User: One residue stands out on this target, a putative DNA-binding HNH endonuclease from Perisivirus Pr: a methionine near the end of a helix, an oily, flexible side chain in a largely polar neighbourhood. What makes a nanobody better at holding the surface around it? Here are the sequences I'm starting from.
Target: MDYDCISKLIKYSPESGKLFWVKRDDVCKSWNTRYAGKEAFTATLNGYKYGKILGKNYYAHRIAWLIMNGEFADEIDHIDGNRSNNIYNNLRSVSHQNNMKKYNYAVKQ
Starting nanobody: QVQLQESGGGLEQAGDSLRLSCAASGLTVSSYAMGWFRQAPGKEREFVAYITRLQGVTYYTNSVKGRFTISRDNAKNTVYLQMNSLKPEDTAVYYCARVLGGSVYERLSRADYWGQGTQVTVSS

Predicted complex (target, then binder):
């Protein structure tokens, strides 16, 4: 599922870190009354926020990154260590950081 | 050939408002994330504001939040920066660019098609 599809279903607030259901024309009115505009991805798994979009599971931070950057990242780090804090300033791609951590660890030894 | 043309800069007093424009040719502004950056004398170019492709989610550096607003007009193929409550610290050459994604820490390095810039000077 790509950026164009997900962007029509989920809205992200970078200042609050929250995801929200978007109103949909392809569902019954009772779904929109119950969910549209309400916070999505409120369930947790191992401290991470997660949810389903069209039957498939996603972590909230991966959707937040996709919305802001147009593509999924390989790995995303929560800078403050709080896995539920998806404020955009708290998210960082991990591939370069993993290399820096490995390098810094080796230098200290 | 892609070109971005900034305009609307000038000499303003603190507290004034100014709107910058970024007209694009060879590039459709609605098809990409777009950003504003600035470079003060003797300083490195820095990120100011960003608008995403589809949702139009906006994001701002802390020093301009609540004062500046990025927007775009797809019919005019133009990106705007509305600058309110100007401060002397806002004095810089302002640049428009396409942003190819990345973290907030990578936006400068992942920007391209830089315009020539427009000077904004704010006197106290």
């Amino acid at each position: 599922m790509d950026y164009d599809c997900i962007s029509k279903l989920i809205k992200y607030s970078p200042e609050s870190g929250k995801l929200f259901w978007v109103k949909r024309d392809d569902v019954c009115k009772s779904w929109n009354t119950r969910y549209a505009g309400k916070e999505a991805f409120t369930a947790t798994l191992n401290g991470y926020k997660y949810g389903k979009i069209l039957g498939k599971n996603y972590y909230a931070h991966r959707i937040a990154w996709l919305i802001m950057n147009g593509e999924f990242a390989d790995e995303i780090d929560h800078i403050d260590g709080n896995r539920s804090n998806n404020i955009y300033n708290n998210l960082r791609s991990v591939s370069h950081q993993n290399n820096m951590k490995k390098y810094n660890y080796a230098v200290k030894q | 050939q892609v070109q971005l043309q900034e305009s609307g800069g000038g000499l303003e007093q603190a507290g004034d408002s100014l709107r910058l424009s970024c007209a694009a040719s060879g590039l459709t502004v609605s098809s990409y994330a777009m950003g504003w950056f600035r470079q003060a004398p003797g300083k490195e170019r820095e990120f100011v504001a960003y608008i995403t492709r589809l949702q139009g989610v906006t994001y701002y550096t802390n020093s301009v939040k609540g004062r500046f607003t990025i927007s775009r007009d797809n019919a005019k193929n133009t990106v705007y920066l509305q600058m309110n409550s100007l401060k002397p610290e806002d004095t810089a050459v302002y640049y428009c660019a396409r942003v190819l994604g990345g973290s907030v820490y990578e936006r400068l390095s992942r920007a391209d098609y830089w315009g020539q810039g427009t000077q904004v000077t704010v006197s106290s």

Reply: That methionine is the target's M68. In the starting pose, the binder's CDR2 lies over it: Y50, T52, V57 and Y59 all touch M68, while R53 forms a salt bridge with the target's D4. CDR3 reaches Y88 and N69. Numbering runs sequentially along each chain. Both the structures and the binding outcomes discussed here come from a predictive model; none has been measured.

User: Step 1 is Q55S, in CDR2. What does Q55 do beforehand?

Reply: Its side chain hydrogen-bonds to the backbone of the target's S7 and I10 and lies against S7, K11 and I67. With serine, predicted affinity is far lower, so Q55 stays. The model finds no reliable placement for S55. Serine is probably too short to keep those contacts, and it offers little apolar surface in exchange.

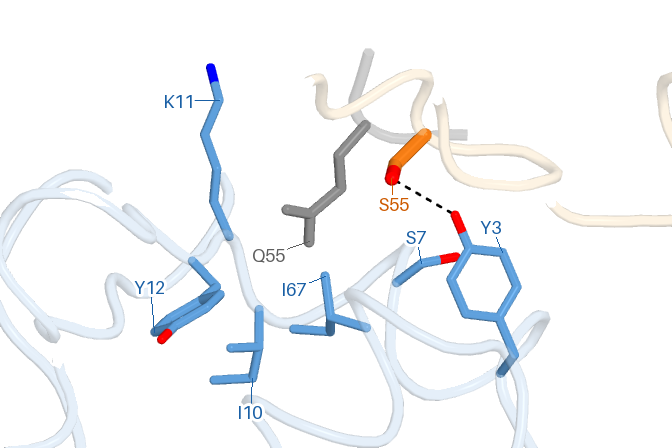
Q55S in close-up, with the old side chain gray, the new one orange and target residues including S7, I10, K11 and I67 blue. Each close-up shows one of several predicted models, with close polar atoms joined by dashes; the text goes by what most predictions agree on, which may be fewer bonds.

User: Step 2 moves to CDR3 with Y105D. Is Y105 doing much?

Reply: Very little: it only grazes the target's I79. The mutation leaves predicted affinity about where it was, and the running best remains the starting design. D105 has no lasting contact, though S103 nearby gains a hydrogen bond to the backbone of S93. With so little contact to lose, a small effect seems reasonable.

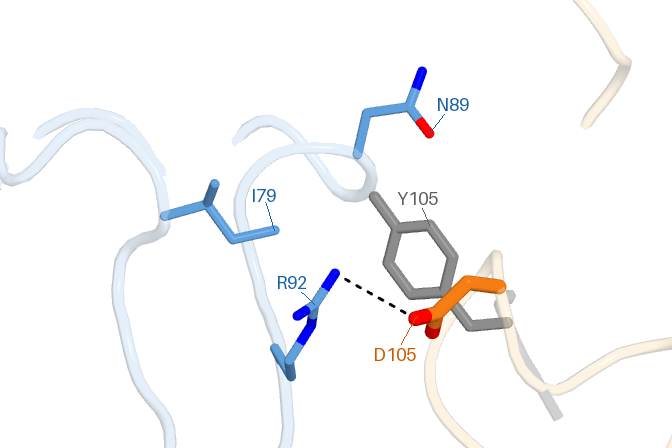
Y105D in close-up, with the target's I79, N89 and R92.

User: Step 3 makes two mutations in CDR2, Y50D and T52E. Both old residues touch M68, don't they?

Reply: Yes, and Y50 also hydrogen-bonds to M68's backbone. The pair is a much poorer predicted binder, and neither is kept. Neither acid gets a dependable position in the model. Putting two negative charges beside an oily methionine is a likely problem, but the step can't say which mutation costs more.

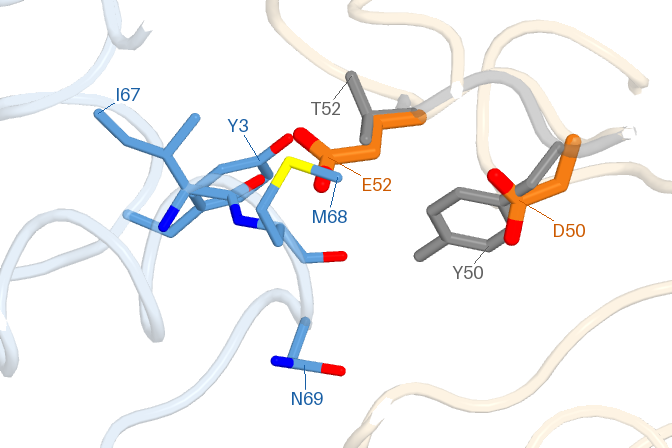
Y50D and T52E laid onto the earlier design's pose, with the target's Y3, I67, M68 and N69.

User: Step 4 returns to position 55 with Q55N. That keeps the amide that reaches S7 and I10, on a shorter side chain.

Reply: The model ranks it below the running best, though the drop is smaller than with serine. Q55 stays. N55 isn't placed with confidence either. Losing one carbon of length probably costs reach, and the amide alone doesn't make up for it.

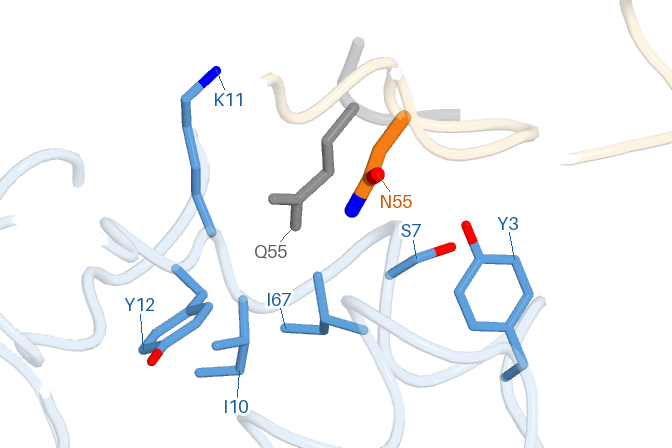
Q55N in close-up, with the target's S7, I10, K11 and I67.

User: Step 5 is T52S. T52 touches only M68, so what does trimming a methyl group do?

Reply: It is predicted to improve binding, so S52 is carried forward in a new running best. S52 still touches M68 and now hydrogen-bonds to the backbone of I67. L54 gains contact with L66 and I67, and R53 bonds to G70's backbone. In exchange, R53 leaves Y3, L54 loses its backbone hydrogen bond to Y3, and Y59 loses its bond to N89. A slightly smaller residue may let the loop settle differently on the helix.

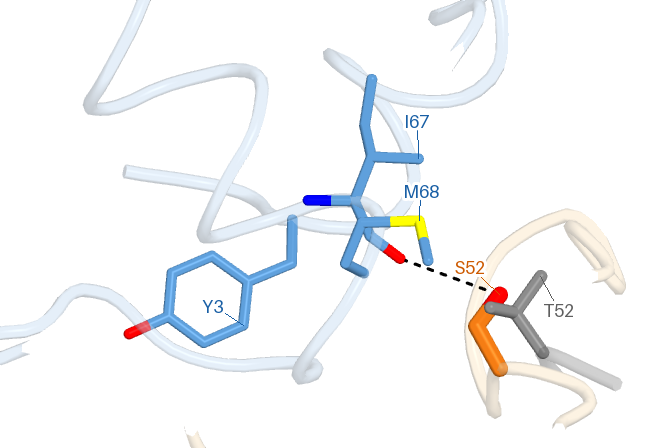
T52S in close-up, with the target's Y3, I67 and M68.

User: Step 6 is Y59S. In the running best, Y59 rests against the target's P14 and Y88.

Reply: By the model, this version is far less likely to bind, and Y59 is retained. S59 has no trustworthy position. Serine has no aromatic ring to cover P14 and Y88, which probably explains much of the loss.

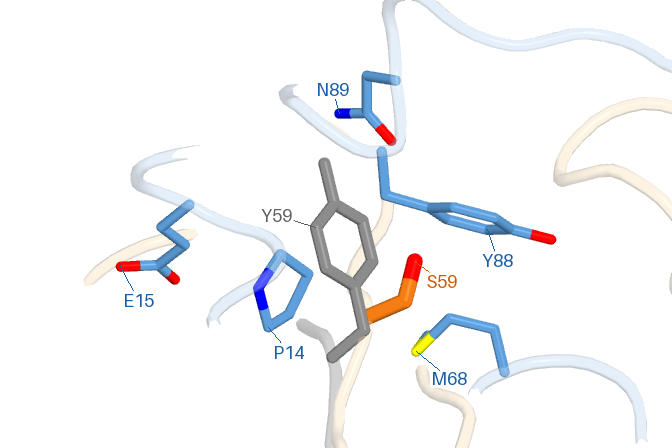
Y59S in close-up, with the target's P14, M68, Y88 and N89.

User: Step 7 pairs R53T with Y59H. R53 hydrogen-bonds to G70's backbone, and Y59 covers P14 and Y88.

Reply: Predicted affinity falls sharply, and both mutations are dropped. The model can't place either new residue with confidence. Threonine lacks arginine's length and charge, and histidine is smaller and more polar than tyrosine. Either change could hurt, and the pair doesn't separate them.

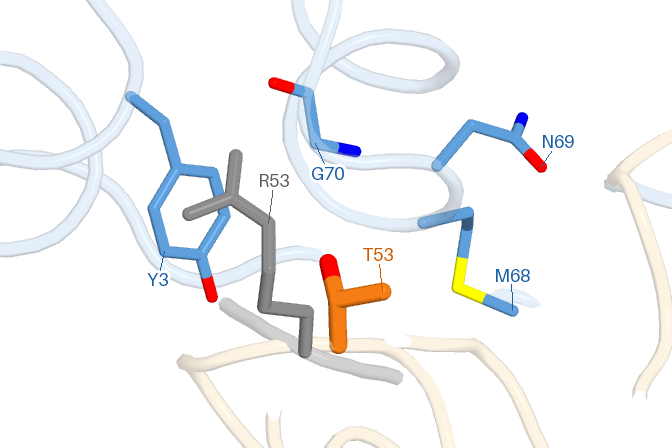
R53T in close-up, with the target's Y3, M68, N69 and G70.

User: Step 8 is S103K in CDR3. S103 makes only light contact with W65, Y88, L91 and R92.

Reply: The lysine version is a poorer predicted binder, so S103 remains. K103 does find a partner, touching N89 and hydrogen-bonding to its backbone. But the pose shifts: V104 loses N89, and Y105 loses both I79 and its own bond to N89's backbone. The long, charged side chain probably displaces its neighbours.

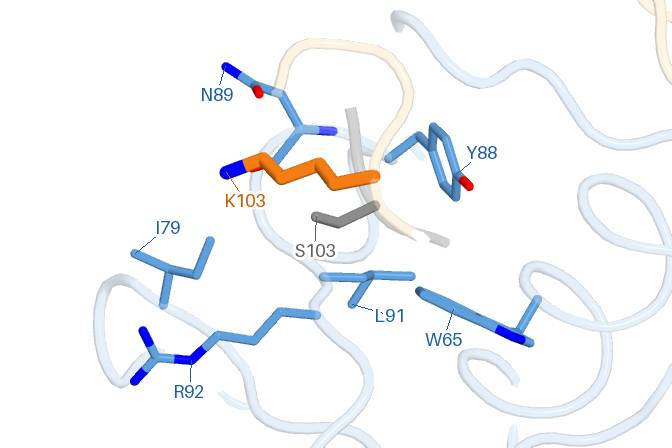
S103K in close-up, with the target's W65, Y88, N89 and R92.

User: Step 9 is V104W. V104 sits against Y88 and N89, so would a larger aromatic residue cover them better?

Reply: Not according to the model: predicted affinity is lower, and V104 stays. W104 keeps both contacts and adds a hydrogen bond to N89's backbone. Meanwhile S52 loses its bond to I67, and L54 comes away from L66 and I67. The extra bulk may tilt CDR2 off the helix, outweighing the local gain.

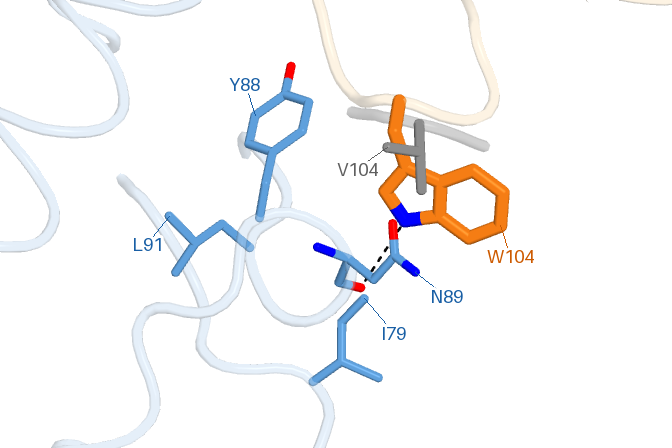
V104W in close-up, with the target's I79, Y88, N89 and L91.

User: Step 10 combines Q55V with R107Y. Q55 still holds S7 and I10 and touches K11 and I67, while R107 hydrogen-bonds to Y88 and lies against it.

Reply: The pair makes no real difference to predicted affinity, and the running best is unchanged. V55 moves to Y3, touching it and bonding through its own backbone. Y107 keeps both kinds of contact with Y88. S52 loses its bond to I67, and L54 loses L66 and I67. New contacts may offset lost ones, but the two mutations can't be judged separately here.

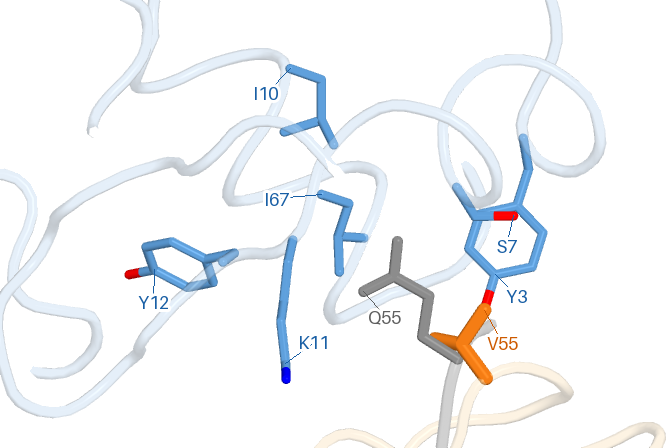
Q55V in close-up, with the target's Y3, S7, I10 and I67.

User: Step 11 is R53E with Y59F. That reverses the charge on the residue bonded to G70's backbone, and takes only the hydroxyl from the one covering P14 and Y88.

Reply: The pair is predicted to impair binding severely, and neither is kept. E53 and F59 both lack a confident placement. A negative charge at 53 would sit near the target's D4, so repulsion is a plausible cause. How much the missing hydroxyl contributes remains open.

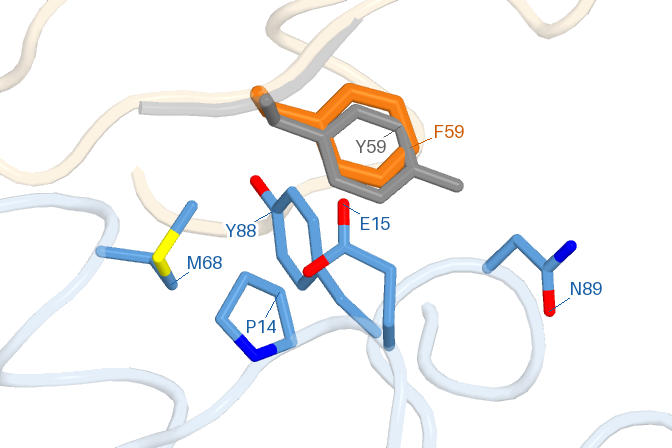
Y59F laid onto the earlier design's pose, with the target's P14, M68, Y88 and N89.

User: Step 12 is G101Q. G101 just brushes N69, so there seems to be room for more contact.

Reply: More contact does appear, yet the model ranks the design lower, and G101 stays. Q101 touches W65, N69 and E71 and hydrogen-bonds to E71, while S103 moves onto W65. These contacts don't explain the loss. Glycine's flexibility may matter here, but that is a guess.

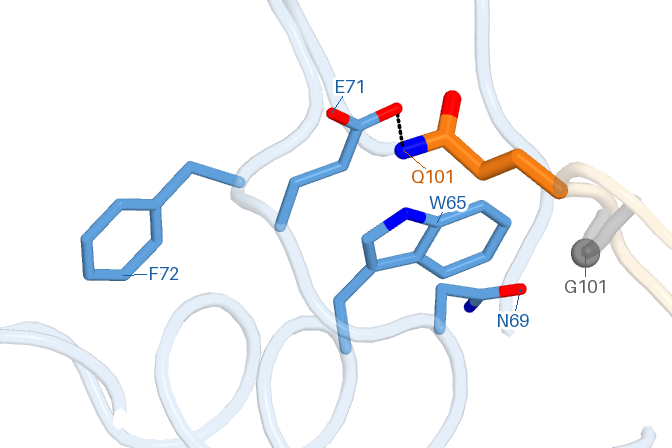
G101Q in close-up, with the target's W65, N69 and E71.

User: Step 13 joins V57M with G102K. V57 touches P14 and M68, and G102 makes backbone hydrogen bonds to N69 and Y88.

Reply: This design is a far poorer predicted binder, and both original residues stay. The model is unsure where M57 and K102 go. A long, charged side chain in place of glycine could disturb the backbone bonding, but V57M may share the blame.

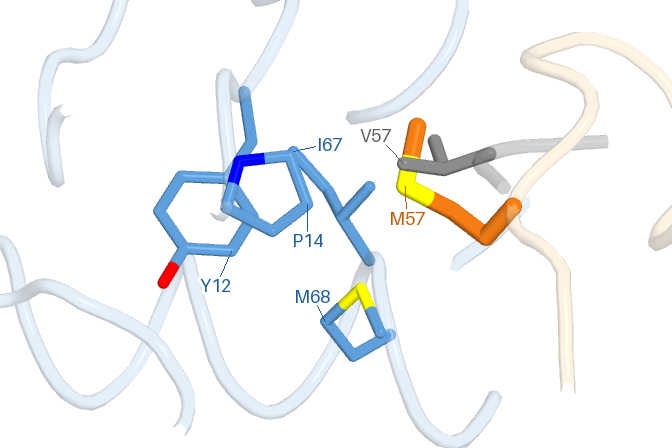
V57M in close-up, with the target's Y12, P14, I67 and M68.

User: Step 14 is Y59K with S103A. Y59 covers P14 and Y88, and S103 has its light contacts around W65 and R92.

Reply: Predicted affinity is much lower again, and neither mutation is adopted. Neither new residue is placed reliably. Lysine swaps an aromatic ring for a flexible charged chain, a poor match for P14 and Y88. The effect of S103A can't be read from this pair.

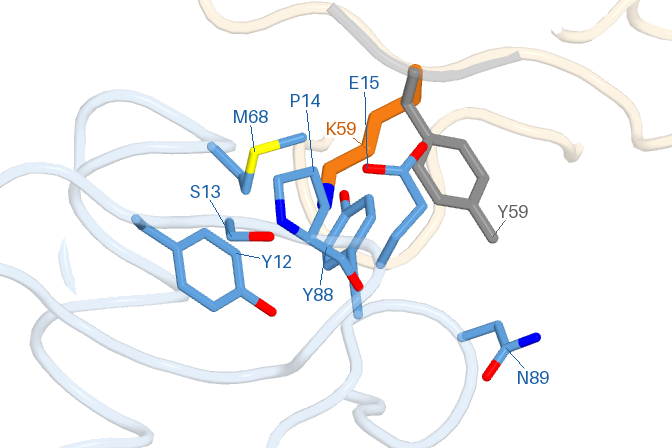
Y59K laid onto the earlier design's pose, with the target's P14, E15, M68, Y88 and N89.

User: Step 15 pairs T58A with R107W. T58 only skims P14, while R107 bonds to Y88 and lies against it.

Reply: Predicted affinity is far higher, and both mutations join S52 in the new running best. W107 covers M68 as well as Y88, giving up the hydrogen bond. A58 still only skims P14. Y59 regains its bond to N89 but leaves Y88. Tryptophan's broad, apolar ring suits methionine and tyrosine, so it may drive the gain, though T58A was never tested alone.

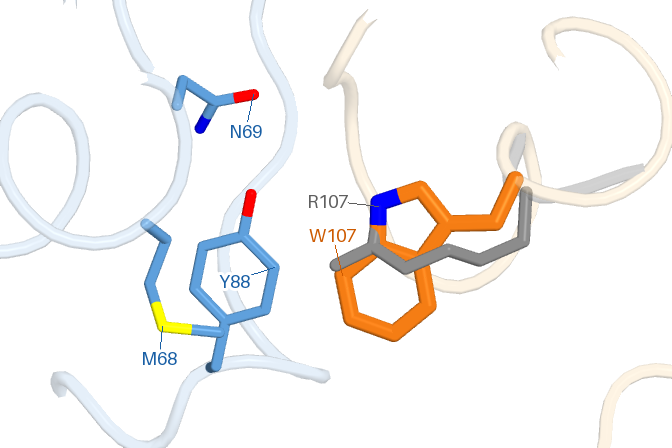
R107W in close-up, with the target's M68, N69 and Y88.

User: Step 16 is S52G. It removes the side chain that bonds to I67's backbone and touches M68.

Reply: The model sees essentially no change, so S52 stays. G52 has only a faint contact with M68, but Q55 gains a bond to Y12's backbone and V57 reaches I67. Those gains may compensate. Small size at 52 may matter more than the serine's hydrogen bond.

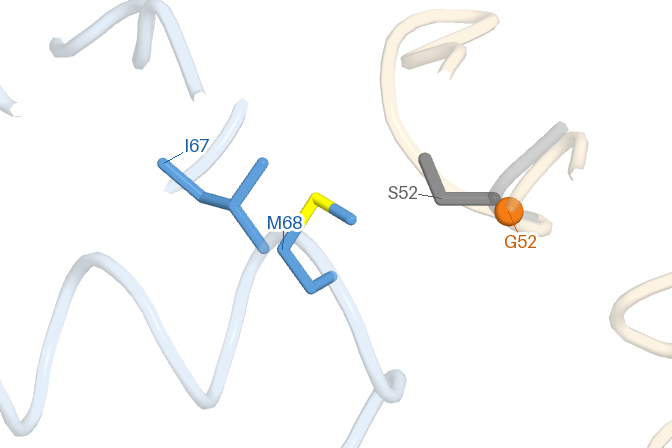
S52G in close-up, with the target's I67 and M68.

User: Step 17 tries Q55V alone. Q55 still bonds to the backbone of S7 and I10 and touches K11 and I67.

Reply: Predicted affinity holds level, and Q55 is kept. V55 again turns to Y3, with a backbone hydrogen bond and direct contact. S52 loses I67, L54 loses L66, and R53 loses its salt bridge with D4. Valine's apolar surface against Y3 may make up for the lost polar contacts, something serine and asparagine are less suited to do.

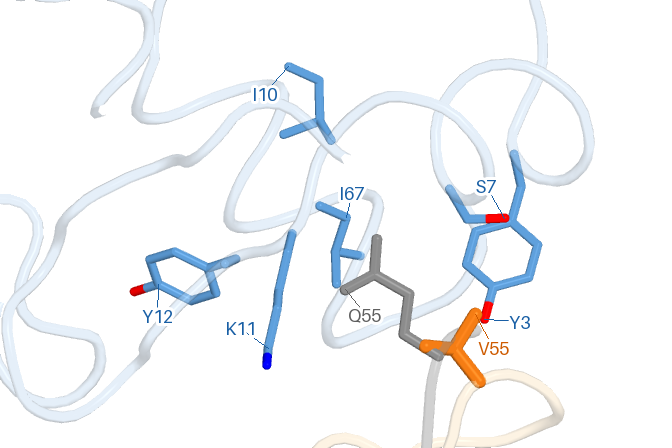
Q55V in close-up, with the target's Y3, S7, I10 and I67.

User: Step 18 is V104T, similar in size but more polar. V104 touches Y88 and N89.

Reply: It is predicted to bind about as well as the running best, which stands. T104 touches Y88 and hydrogen-bonds to N89. S103 gains a bond to L91's backbone and Y105 meets R92, but Y59 loses N89, and Y105 loses I79 and N89's backbone. Threonine's similar size probably lets the loop adjust without a net cost.

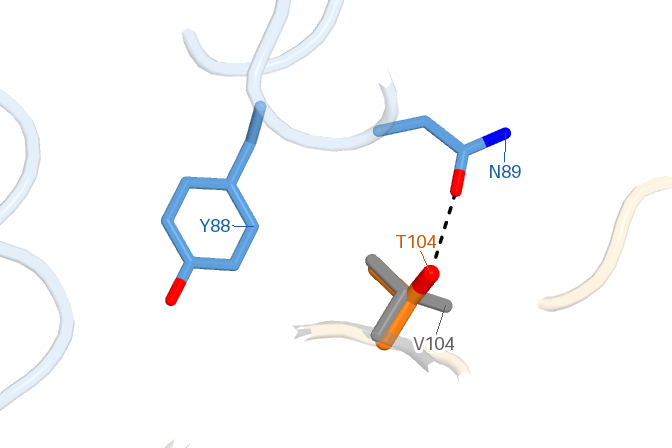
V104T in close-up, with the target's Y88 and N89.

User: Step 19 is S52T with W107L. S52 bonds to I67's backbone and touches M68, and W107 covers M68 and Y88.

Reply: Predicted affinity drops steeply, and both mutations are rejected. T52 keeps M68 but not the bond to I67, and L107 has only a slight touch on Y88. L54 also leaves L66 and I67. Losing tryptophan's aromatic surface is a likely cause, but the restored threonine may add to it.

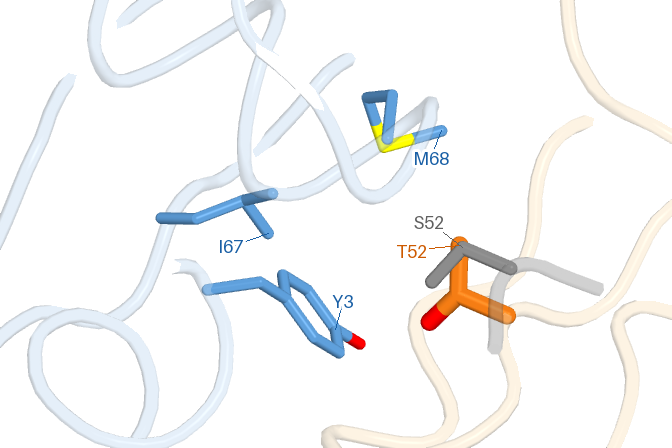
S52T in close-up, with the target's Y3, I67 and M68.

User: So which design finishes on top, and what does it carry?

Reply: The design from step 15, with T52S, T58A and R107W. Its predicted affinity is far higher than the starting design's, and its modelled interface is confident.
Final nanobody: QVQLQESGGGLEQAGDSLRLSCAASGLTVSSYAMGWFRQAPGKEREFVAYISRLQGVAYYTNSVKGRFTISRDNAKNTVYLQMNSLKPEDTAVYYCARVLGGSVYEWLSRADYWGQGTQVTVSS

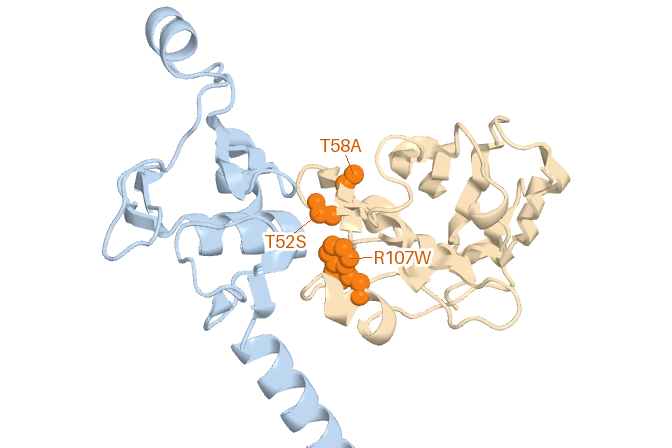
The whole final complex, with the target pale blue, the binder pale orange and the side chains that differ from the start as orange spheres.

User: What does this target want from a binder, then?

Reply: The predictions favor an apolar and aromatic cover over M68 and Y88, framed by well-placed polar contacts. At 107, tryptophan looks best: tyrosine came out level in a pair, and leucine was in a pair that fell steeply. Keep 52 small, since serine and glycine score alike, while the glutamate pair did badly.

Keep tyrosine at 59. Serine alone was far worse there, and the pairs carrying histidine, phenylalanine or lysine all failed. Arginine at 53 suits D4 and G70's backbone, but its replacements were only tested alongside changes at 59, so its own weight is uncertain. At 55, glutamine or valine works, while serine and asparagine don't.

In CDR3, 104 accepts valine or threonine but not tryptophan. Leave G101 alone, and treat G102 with caution, since it was only changed together with V57. Position 105 tolerated aspartate in the starting design. Avoid acids near M68 and a lysine at 103. Above all, don't judge a mutation by its own new contacts: K103, W104 and Q101 all gained some, and all were predicted to bind less well.